Substitutions in an antibody Fv against an ArsR family transcriptional regulator

The target is an ArsR family transcriptional regulator, possibly just one domain of it. The site is an exposed loop with a neighboring strand and helices, offering both hydrophobic and charged side chains.

Target sequence: MRIALIQDYDVLKCLGKMSNGEPTYYVRNLLSYTYKGIDTPSVLRKLKDMEKRGLVKRVRSDFFLNNISWTLK

Starting Fv, heavy chain (HC) and light chain (LC): VH: QVQLVQSGAEVKKPGASVKVSCKASGYTLIDNYMHWVRQAPGQGLEYMGWILTDEGNTNYAQKFQGRVTMTRDTSISTVYMEVRRLRSDDTAVYYCATAKEEEHVWGQGTLVTVSS VL: DIVMTQSPSSLSASVGDRVTITCRASQNINNKLHWYQHEPGKAPKLLIYAASTLDGGVTSRFSGSGSGTDFTLTISTLQPEDFATYYCLQSLSLIATFGGGTKVDIK

In silico complex, binder last:
Amino acid sequence: MRIALIQDYDVLKCLGKMSNGEPTYYVRNLLSYTYKGIDTPSVLRKLKDMEKRGLVKRVRSDFFLNNISWTLK
Amino acid sequence: QVQLVQSGAEVKKPGASVKVSCKASGYTLIDNYMHWVRQAPGQGLEYMGWILTDEGNTNYAQKFQGRVTMTRDTSISTVYMEVRRLRSDDTAVYYCATAKEEEHVWGQGTLVTVSS
Amino acid sequence: DIVMTQSPSSLSASVGDRVTITCRASQNINNKLHWYQHEPGKAPKLLIYAASTLDGGVTSRFSGSGSGTDFTLTISTLQPEDFATYYCLQSLSLIATFGGGTKVDIK
């Protein structure tokens, strides 16, 4: 599996229209059904690329102690 | 098991600096908010700020602006918190805390004593 | 900064008592309010997050309620292990803030 092959559409589908965010590791879990062997660092890089392009944004989770969480912009 | 292991207790004089380390054991910090909290003797918990281990960006509580610096070294999964120009009221136990996925992990605490 | 006003600052209670602790936020924090238990010499322990959700492994004797500015932690039947200091924490802003704490002592 190549991280450069992760499609914007698949990430956007994972995030949906929910107002709550999903942490990077959960997005990785969902993408693993499509991308075998995908890892969290690769998904993080993809999400940061999409953030730079205005497609996703970081959000606060319901937990105080958390990882970076993401939602549609 | 995932642990946050902090550096040992320190005794400092007023005006000095202290740098406390917080190392993740059994876990690589990639997109963690590492939080710092302290408790002075006989006082409540006080939130200090956070560093995001991904890019090293920080946010500090207003009380600590200009005196606190947080940094990280991702190659050894370690975060550092430095307090400069120490005062006696900086005497406290300092804690780091983060999440590994849904598991919340706290360091064991580091006692910093500031006395003449 | 969002100020968290916690009351009472201390209370004395017996095993079996119902204990109620309150927090008030200086502005609307939605449900971004968390409750911690803290014993000296130990790390703080999360009890309730998002105002009312019990953290995994925490006994159902603890419950949380409220939203907006007024929040309550309840211990339905106090046990010997519950004698500790309790803190609320808001996480709405970039910089979290703790309430002043409530020390629960044995009567």

Numbering runs sequentially along each chain, not by an antibody scheme. Every structure here is modeled, and every binding verdict is a prediction from the modeled interface, not a measurement.

Target Phe63, Phe64 and Leu65 lie where HC and LC meet. HC CDR1 reaches target Asn67 and Ile68, HC CDR2 faces target Lys48 and Arg58, and LC CDR3 runs past target Arg60. Each mutant is made from and compared with the reference, the best design so far, initially the starting Fv.

HC A99R/H104E is predicted to stabilize the complex greatly. In CDR3, Ala99 touches target Leu65 and Asn66; the longer arginine also reaches Phe63 and hydrogen bonds to the Leu65 backbone. HC Glu104 keeps the histidine's contact with target Leu65 but not Phe63. HC His35 gains a hydrogen bond to target Asn66 and HC Glu101 a salt bridge to target Arg28, while HC Asp54 loses its bridge to target Arg58. Better coverage of the loop may explain the gain, though neither substitution is tested alone. This mutant becomes the reference.

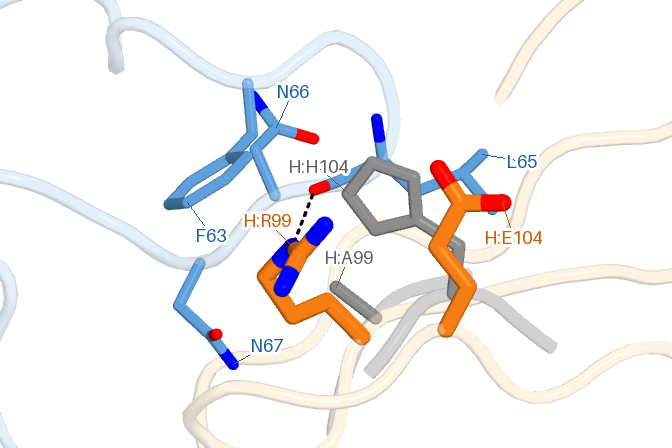
HC A99R/H104E beside target Phe63, Leu65, Asn66 and Asn67, with old side chains gray, new ones orange and target residues blue. Throughout, dashed lines are the polar contacts of just the one model drawn; the text follows the consensus of the predictions, so the two can differ.

With HC D31G/LC L94E, computed binding goes down. HC Asp31 hydrogen bonds to target Thr24 and Asn67, rests against Leu44 and Ile68, and pairs backbones with Ile68. Glycine only grazes this patch, and HC Tyr33 loses its backbone bond to target Asn66. LC Glu94 turns a packing contact with target Arg60 into a salt bridge, apparently too little to compensate.

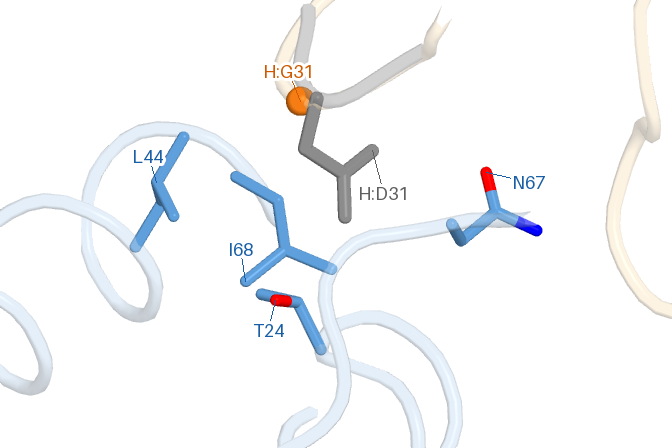
HC D31G with target Thr24, Leu44, Asn67 and Ile68.

LC Y49Q/L89Y is computed to be strongly unfavorable. Framework Tyr49 lies against target Phe63, whereas glutamine finds no stable partner. In CDR3, Leu89 contacts target Phe64, but tyrosine merely brushes Leu65. HC Tyr47 also loses target Phe64, suggesting that the aromatic pair no longer sits well between the chains.

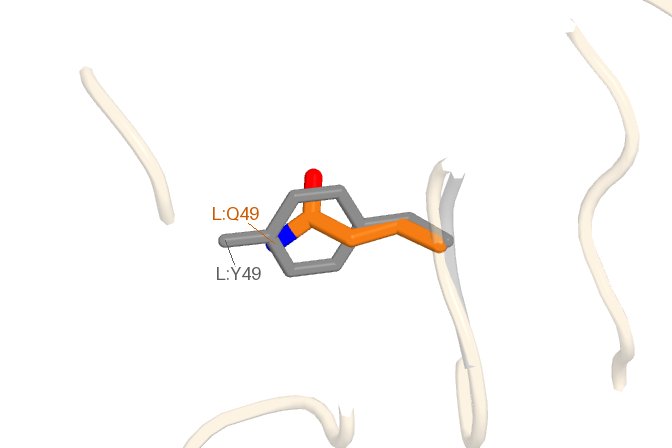
LC Y49Q, with the old binder laid onto the new pose and no target residue near enough to draw.

HC D31S/LC Y49I/LC L94Y is predicted to bind much more weakly. LC Ile49 and Tyr94 preserve the contacts with target Phe63 and Arg60, respectively. HC Ser31, shorter than aspartate and uncharged, keeps only target Leu44, and the bonds from HC Tyr33 and His35 to target Asn66 disappear. This lost polar network is the likeliest cause.

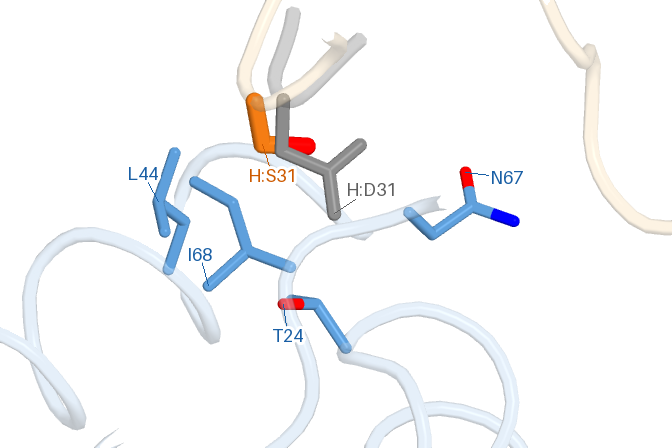
HC D31S with target Thr24, Leu44, Asn67 and Ile68.

HC L52D/E55D/R99A is predicted to destabilize the complex. Asp52 retains the leucine's contact with target Ile68 and adds a salt bridge to Arg58. However, Asp55 bridges only to target Arg58, where glutamate also reaches Lys48, and Ala99 gives up Phe63 and Leu65, keeping Asn66. The shorter side chains seem to lose more than the added charge supplies.

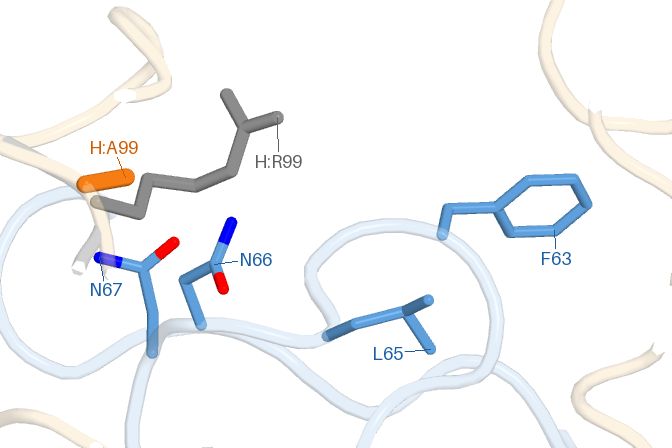
HC R99A with target Phe63, Leu65, Asn66 and Asn67.

Computed binding drops sharply for HC D31I/LC L92Q/LC S93W. The model cannot place this mutant reliably, so its contacts are unknown. Isoleucine cannot make the side-chain hydrogen bonds of HC Asp31. The LC substitutions alter the stretch where Leu92 has a backbone hydrogen bond to target Arg60 and Ser93 skims it.

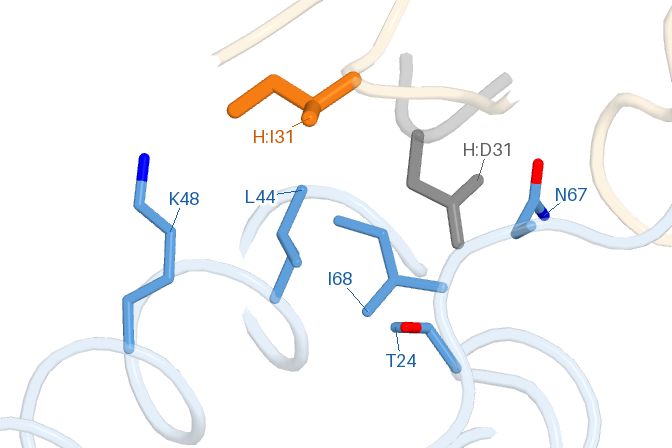
HC D31I with target Thr24, Leu44, Lys48, Asn67 and Ile68.

LC Y49N/L89Y/L92F is predicted to destabilize the complex severely. Asn49 and Tyr89 still touch target Phe63 and Phe64, respectively, but Phe92 loses the bond to Arg60. LC Leu94 also leaves target Arg60, and LC Ala96 leaves Phe64. The added bulk may displace LC CDR3.

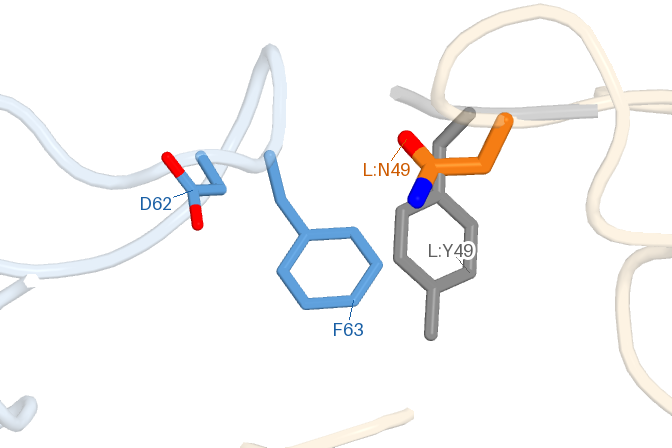
LC Y49N with target Asp62 and Phe63.

For LC L89F/S93T, the computed effect is very unfavorable. Phe89 still meets target Phe64, and Thr93 is as marginal to Arg60 as serine. The losses occur elsewhere, between HC Glu101 and target Arg28 and between LC Leu94 and target Arg60. Local contacts do not explain so large a drop.

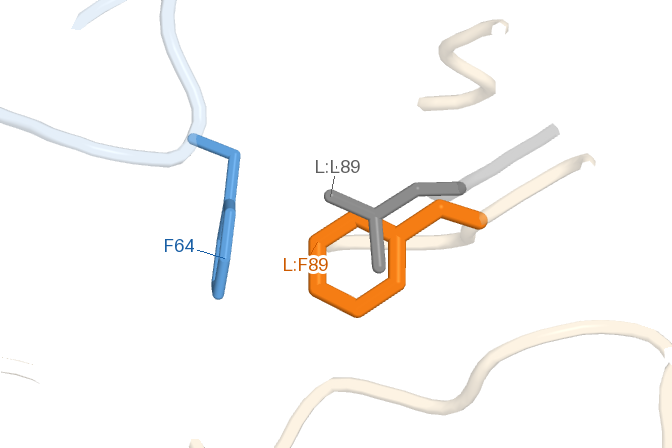
LC L89F with target Phe64.

HC E101D/LC L89M/LC L94V is predicted to bind far more weakly, and no dependable pose emerges. In the reference, HC Glu101 lies against target Tyr25 and bridges to Arg28, a distance aspartate might not span. The leucines at target Phe64 and Arg60 change shape too, so the cause is unresolved.

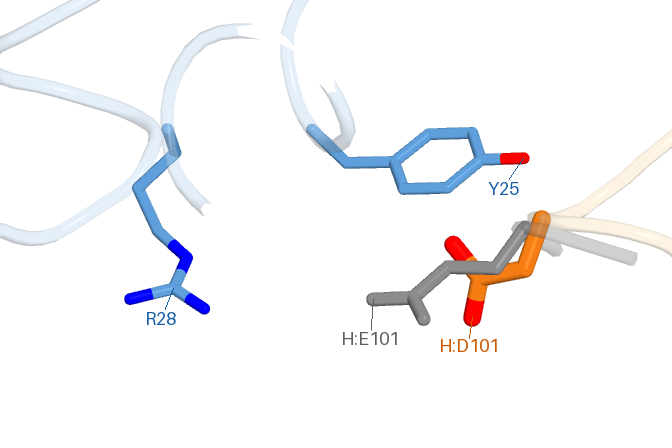
HC E101D with target Tyr25 and Arg28.

HC L52F/R99H sends computed binding steeply down. Phe52 contacts target Ile68 as leucine does. His99 hydrogen bonds with target Leu65 and Asn66 but misses Phe63, which arginine covers. HC Asp31 loses its backbone bond to target Ile68 and HC Tyr33 its contact there, so the ring at HC 52 may crowd CDR1.

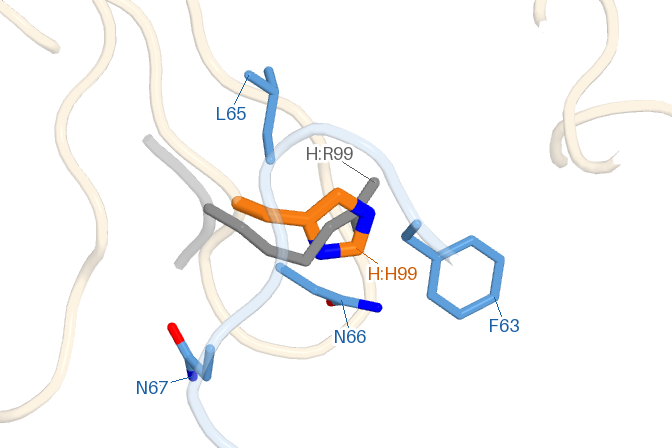
HC R99H with target Phe63, Leu65, Asn66 and Asn67.

HC L52Y/E55K is computed to be highly unfavorable. Tyr52 stays on target Ile68, but Lys55 has no lasting contact, forfeiting the glutamate's salt bridges to Lys48 and Arg58. A positive charge probably suits this basic patch poorly. The backbone bonds from HC CDR1 to target Asn66 and Ile68 also go.

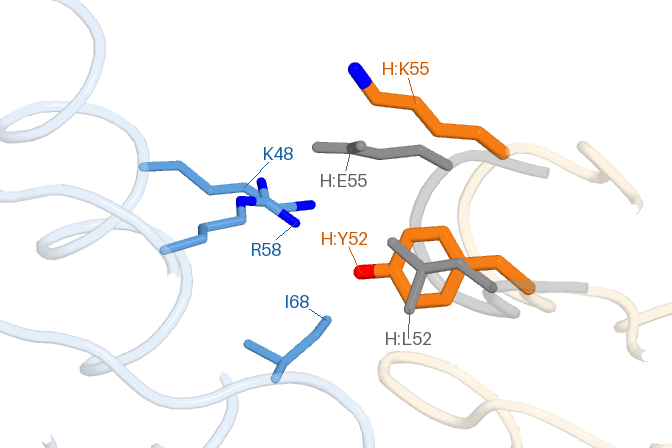
HC L52Y/E55K with target Lys48, Arg58 and Ile68.

HC D54N/E55D/E104S is predicted to destabilize the complex greatly. Its placement is too uncertain to read contacts. Asn54 removes the charge paired with target Lys48, Asp55 shortens the neighboring acid, and Ser104 trims a side chain touching target Leu65. Any of these could contribute.

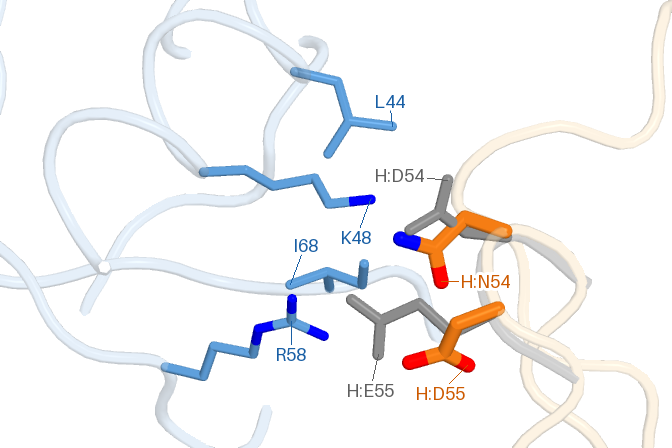
HC D54N/E55D, laid onto the reference pose, with target Leu44, Lys48, Arg58 and Ile68.

Much weaker binding is predicted for HC Y33F/HC E101L/LC L89V, which also lacks a trustworthy pose. HC Tyr33 normally lies along target Asn66, Asn67 and Ile68, and phenylalanine keeps its ring without the hydroxyl. HC Leu101 cannot form the salt bridge to target Arg28, and LC Val89 offers less reach toward target Phe64.

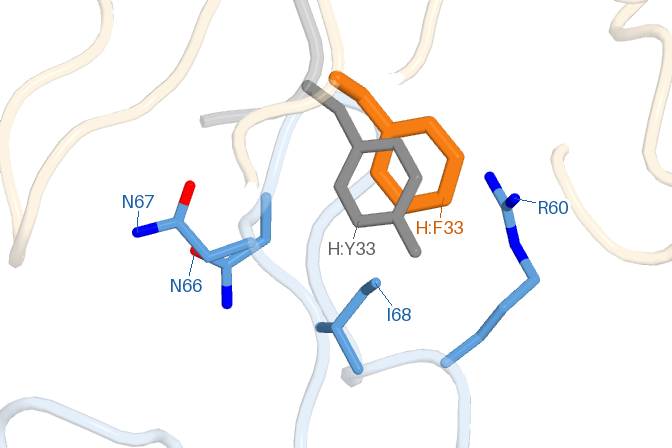
HC Y33F with target Arg60, Asn66, Asn67 and Ile68.

Computed binding falls with HC E55D/HC R99G/LC L92D. HC Asp55 loses its salt bridges and scarcely reaches target Arg58, although HC Asp54 picks up that partner. HC Gly99 keeps only a backbone bond to target Leu65, and LC Asp92 lets go of target Arg60. HC Glu101 loses target Arg28 too, so the weakening appears widely spread.

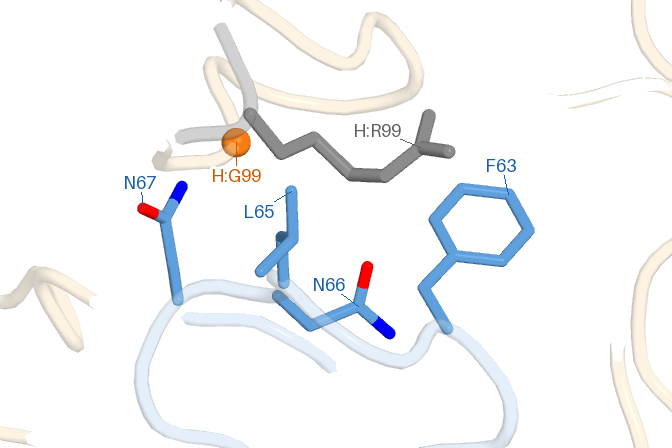
HC R99G with target Phe63, Leu65, Asn66 and Asn67.

HC E55K/LC S93I is predicted to bind much more weakly. Here HC Lys55 finds a salt bridge with target Glu51, but it sits close to the like charge of Arg58 and cannot replace the bridges to Lys48 and Arg58. LC Ile93, like serine, hardly meets target Arg60. Both HC E55K mutants thus point to the value of an acid here.

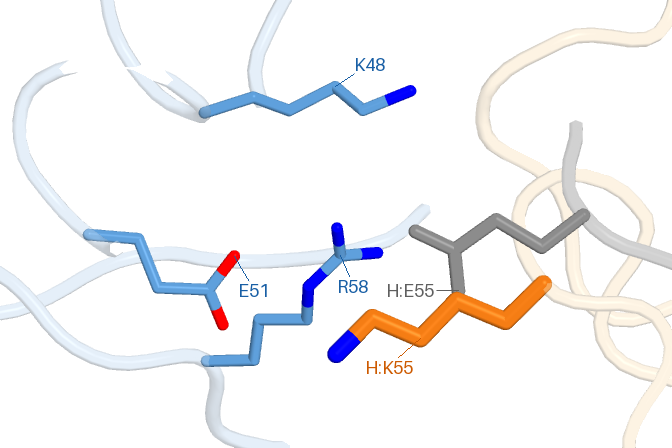
HC E55K with target Lys48, Glu51 and Arg58.

HC Y33F/R99I/E104L is computed to be very unfavorable. All three positions border the target loop, Tyr33 at Asn66 through Ile68 and the others at Leu65. Without a reliable pose the cause is unclear, but making them more hydrophobic together does not help, despite the loop's nonpolar residues.

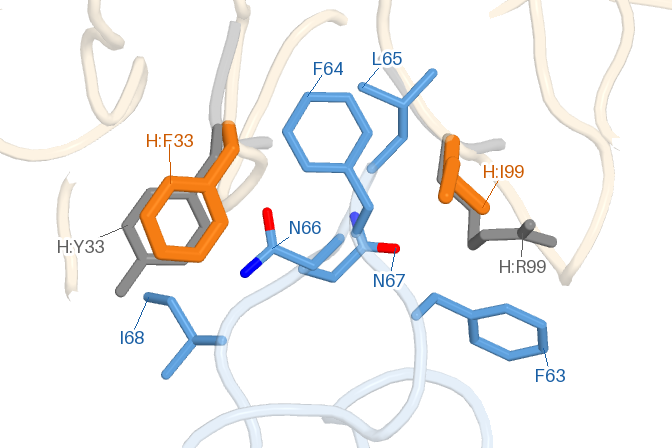
HC R99I/Y33F, laid onto the reference pose, with target Phe63 through Ile68.

HC D54E/LC S93N/LC L94D is predicted to bind more tightly. HC Glu54 keeps the salt bridge to target Lys48, and its longer side chain adds contact with Leu44. LC Asn93 makes a backbone hydrogen bond to target Arg60, which serine only skims, and LC Asp94 replaces leucine packing with a salt bridge to that arginine. Glutamate at LC 94 forms the same bridge, but in a mutant lacking HC Asp31. The credit belongs to the set, which becomes the reference.

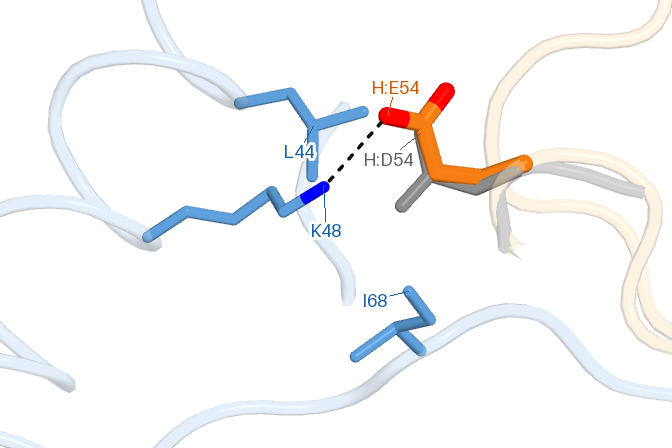
HC D54E with target Leu44, Lys48 and Ile68.

LC L89F/D94A is predicted to destabilize the complex strongly, leaving the pose undetermined. Ala94 cannot keep the new salt bridge to target Arg60, and Phe89 puts a bulkier group where leucine meets target Phe64. Their shares cannot be separated.

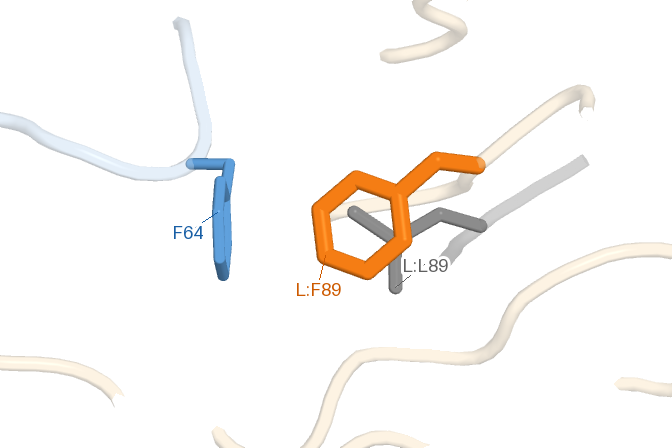
LC L89F with target Phe64.

The best design overall carries HC D54E/A99R/H104E and LC S93N/L94D. It is predicted to bind far more tightly than the starting Fv, with moderate confidence in the modeled interface.

Final sequence: VH: QVQLVQSGAEVKKPGASVKVSCKASGYTLIDNYMHWVRQAPGQGLEYMGWILTEEGNTNYAQKFQGRVTMTRDTSISTVYMEVRRLRSDDTAVYYCATRKEEEEVWGQGTLVTVSS VL: DIVMTQSPSSLSASVGDRVTITCRASQNINNKLHWYQHEPGKAPKLLIYAASTLDGGVTSRFSGSGSGTDFTLTISTLQPEDFATYYCLQSLNDIATFGGGTKVDIK

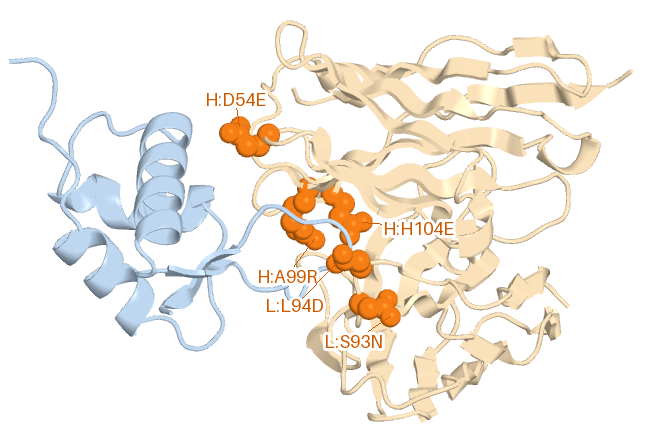
The whole final complex, with target pale blue, binder pale orange and side chains that differ from the start as orange spheres.

The predictions favor a close fit around target Phe63, Phe64 and Leu65. That means tyrosine at LC 49, leucine at LC 89 and the long arginine at HC 99, with HC Glu104 alongside. Beside that core, HC Asp31, Tyr33 and His35 supply hydrogen bonds to target Thr24 and Asn66 through Ile68, and HC Leu52 covers Ile68. Around the edge, they favor acids facing the target's basic residues: glutamates at HC 54 and 55 for Lys48 and Arg58, HC Glu101 for Arg28, and LC Asp94 for Arg60, supported by backbone bonds from LC Leu92 and Asn93.

They disfavor replacing HC Asp31 or LC Leu89, aromatics at HC 52, shortening or reversing the acid at HC 55, and smaller residues at HC 99. Since every mutant combines substitutions, these are recurring patterns rather than isolated effects.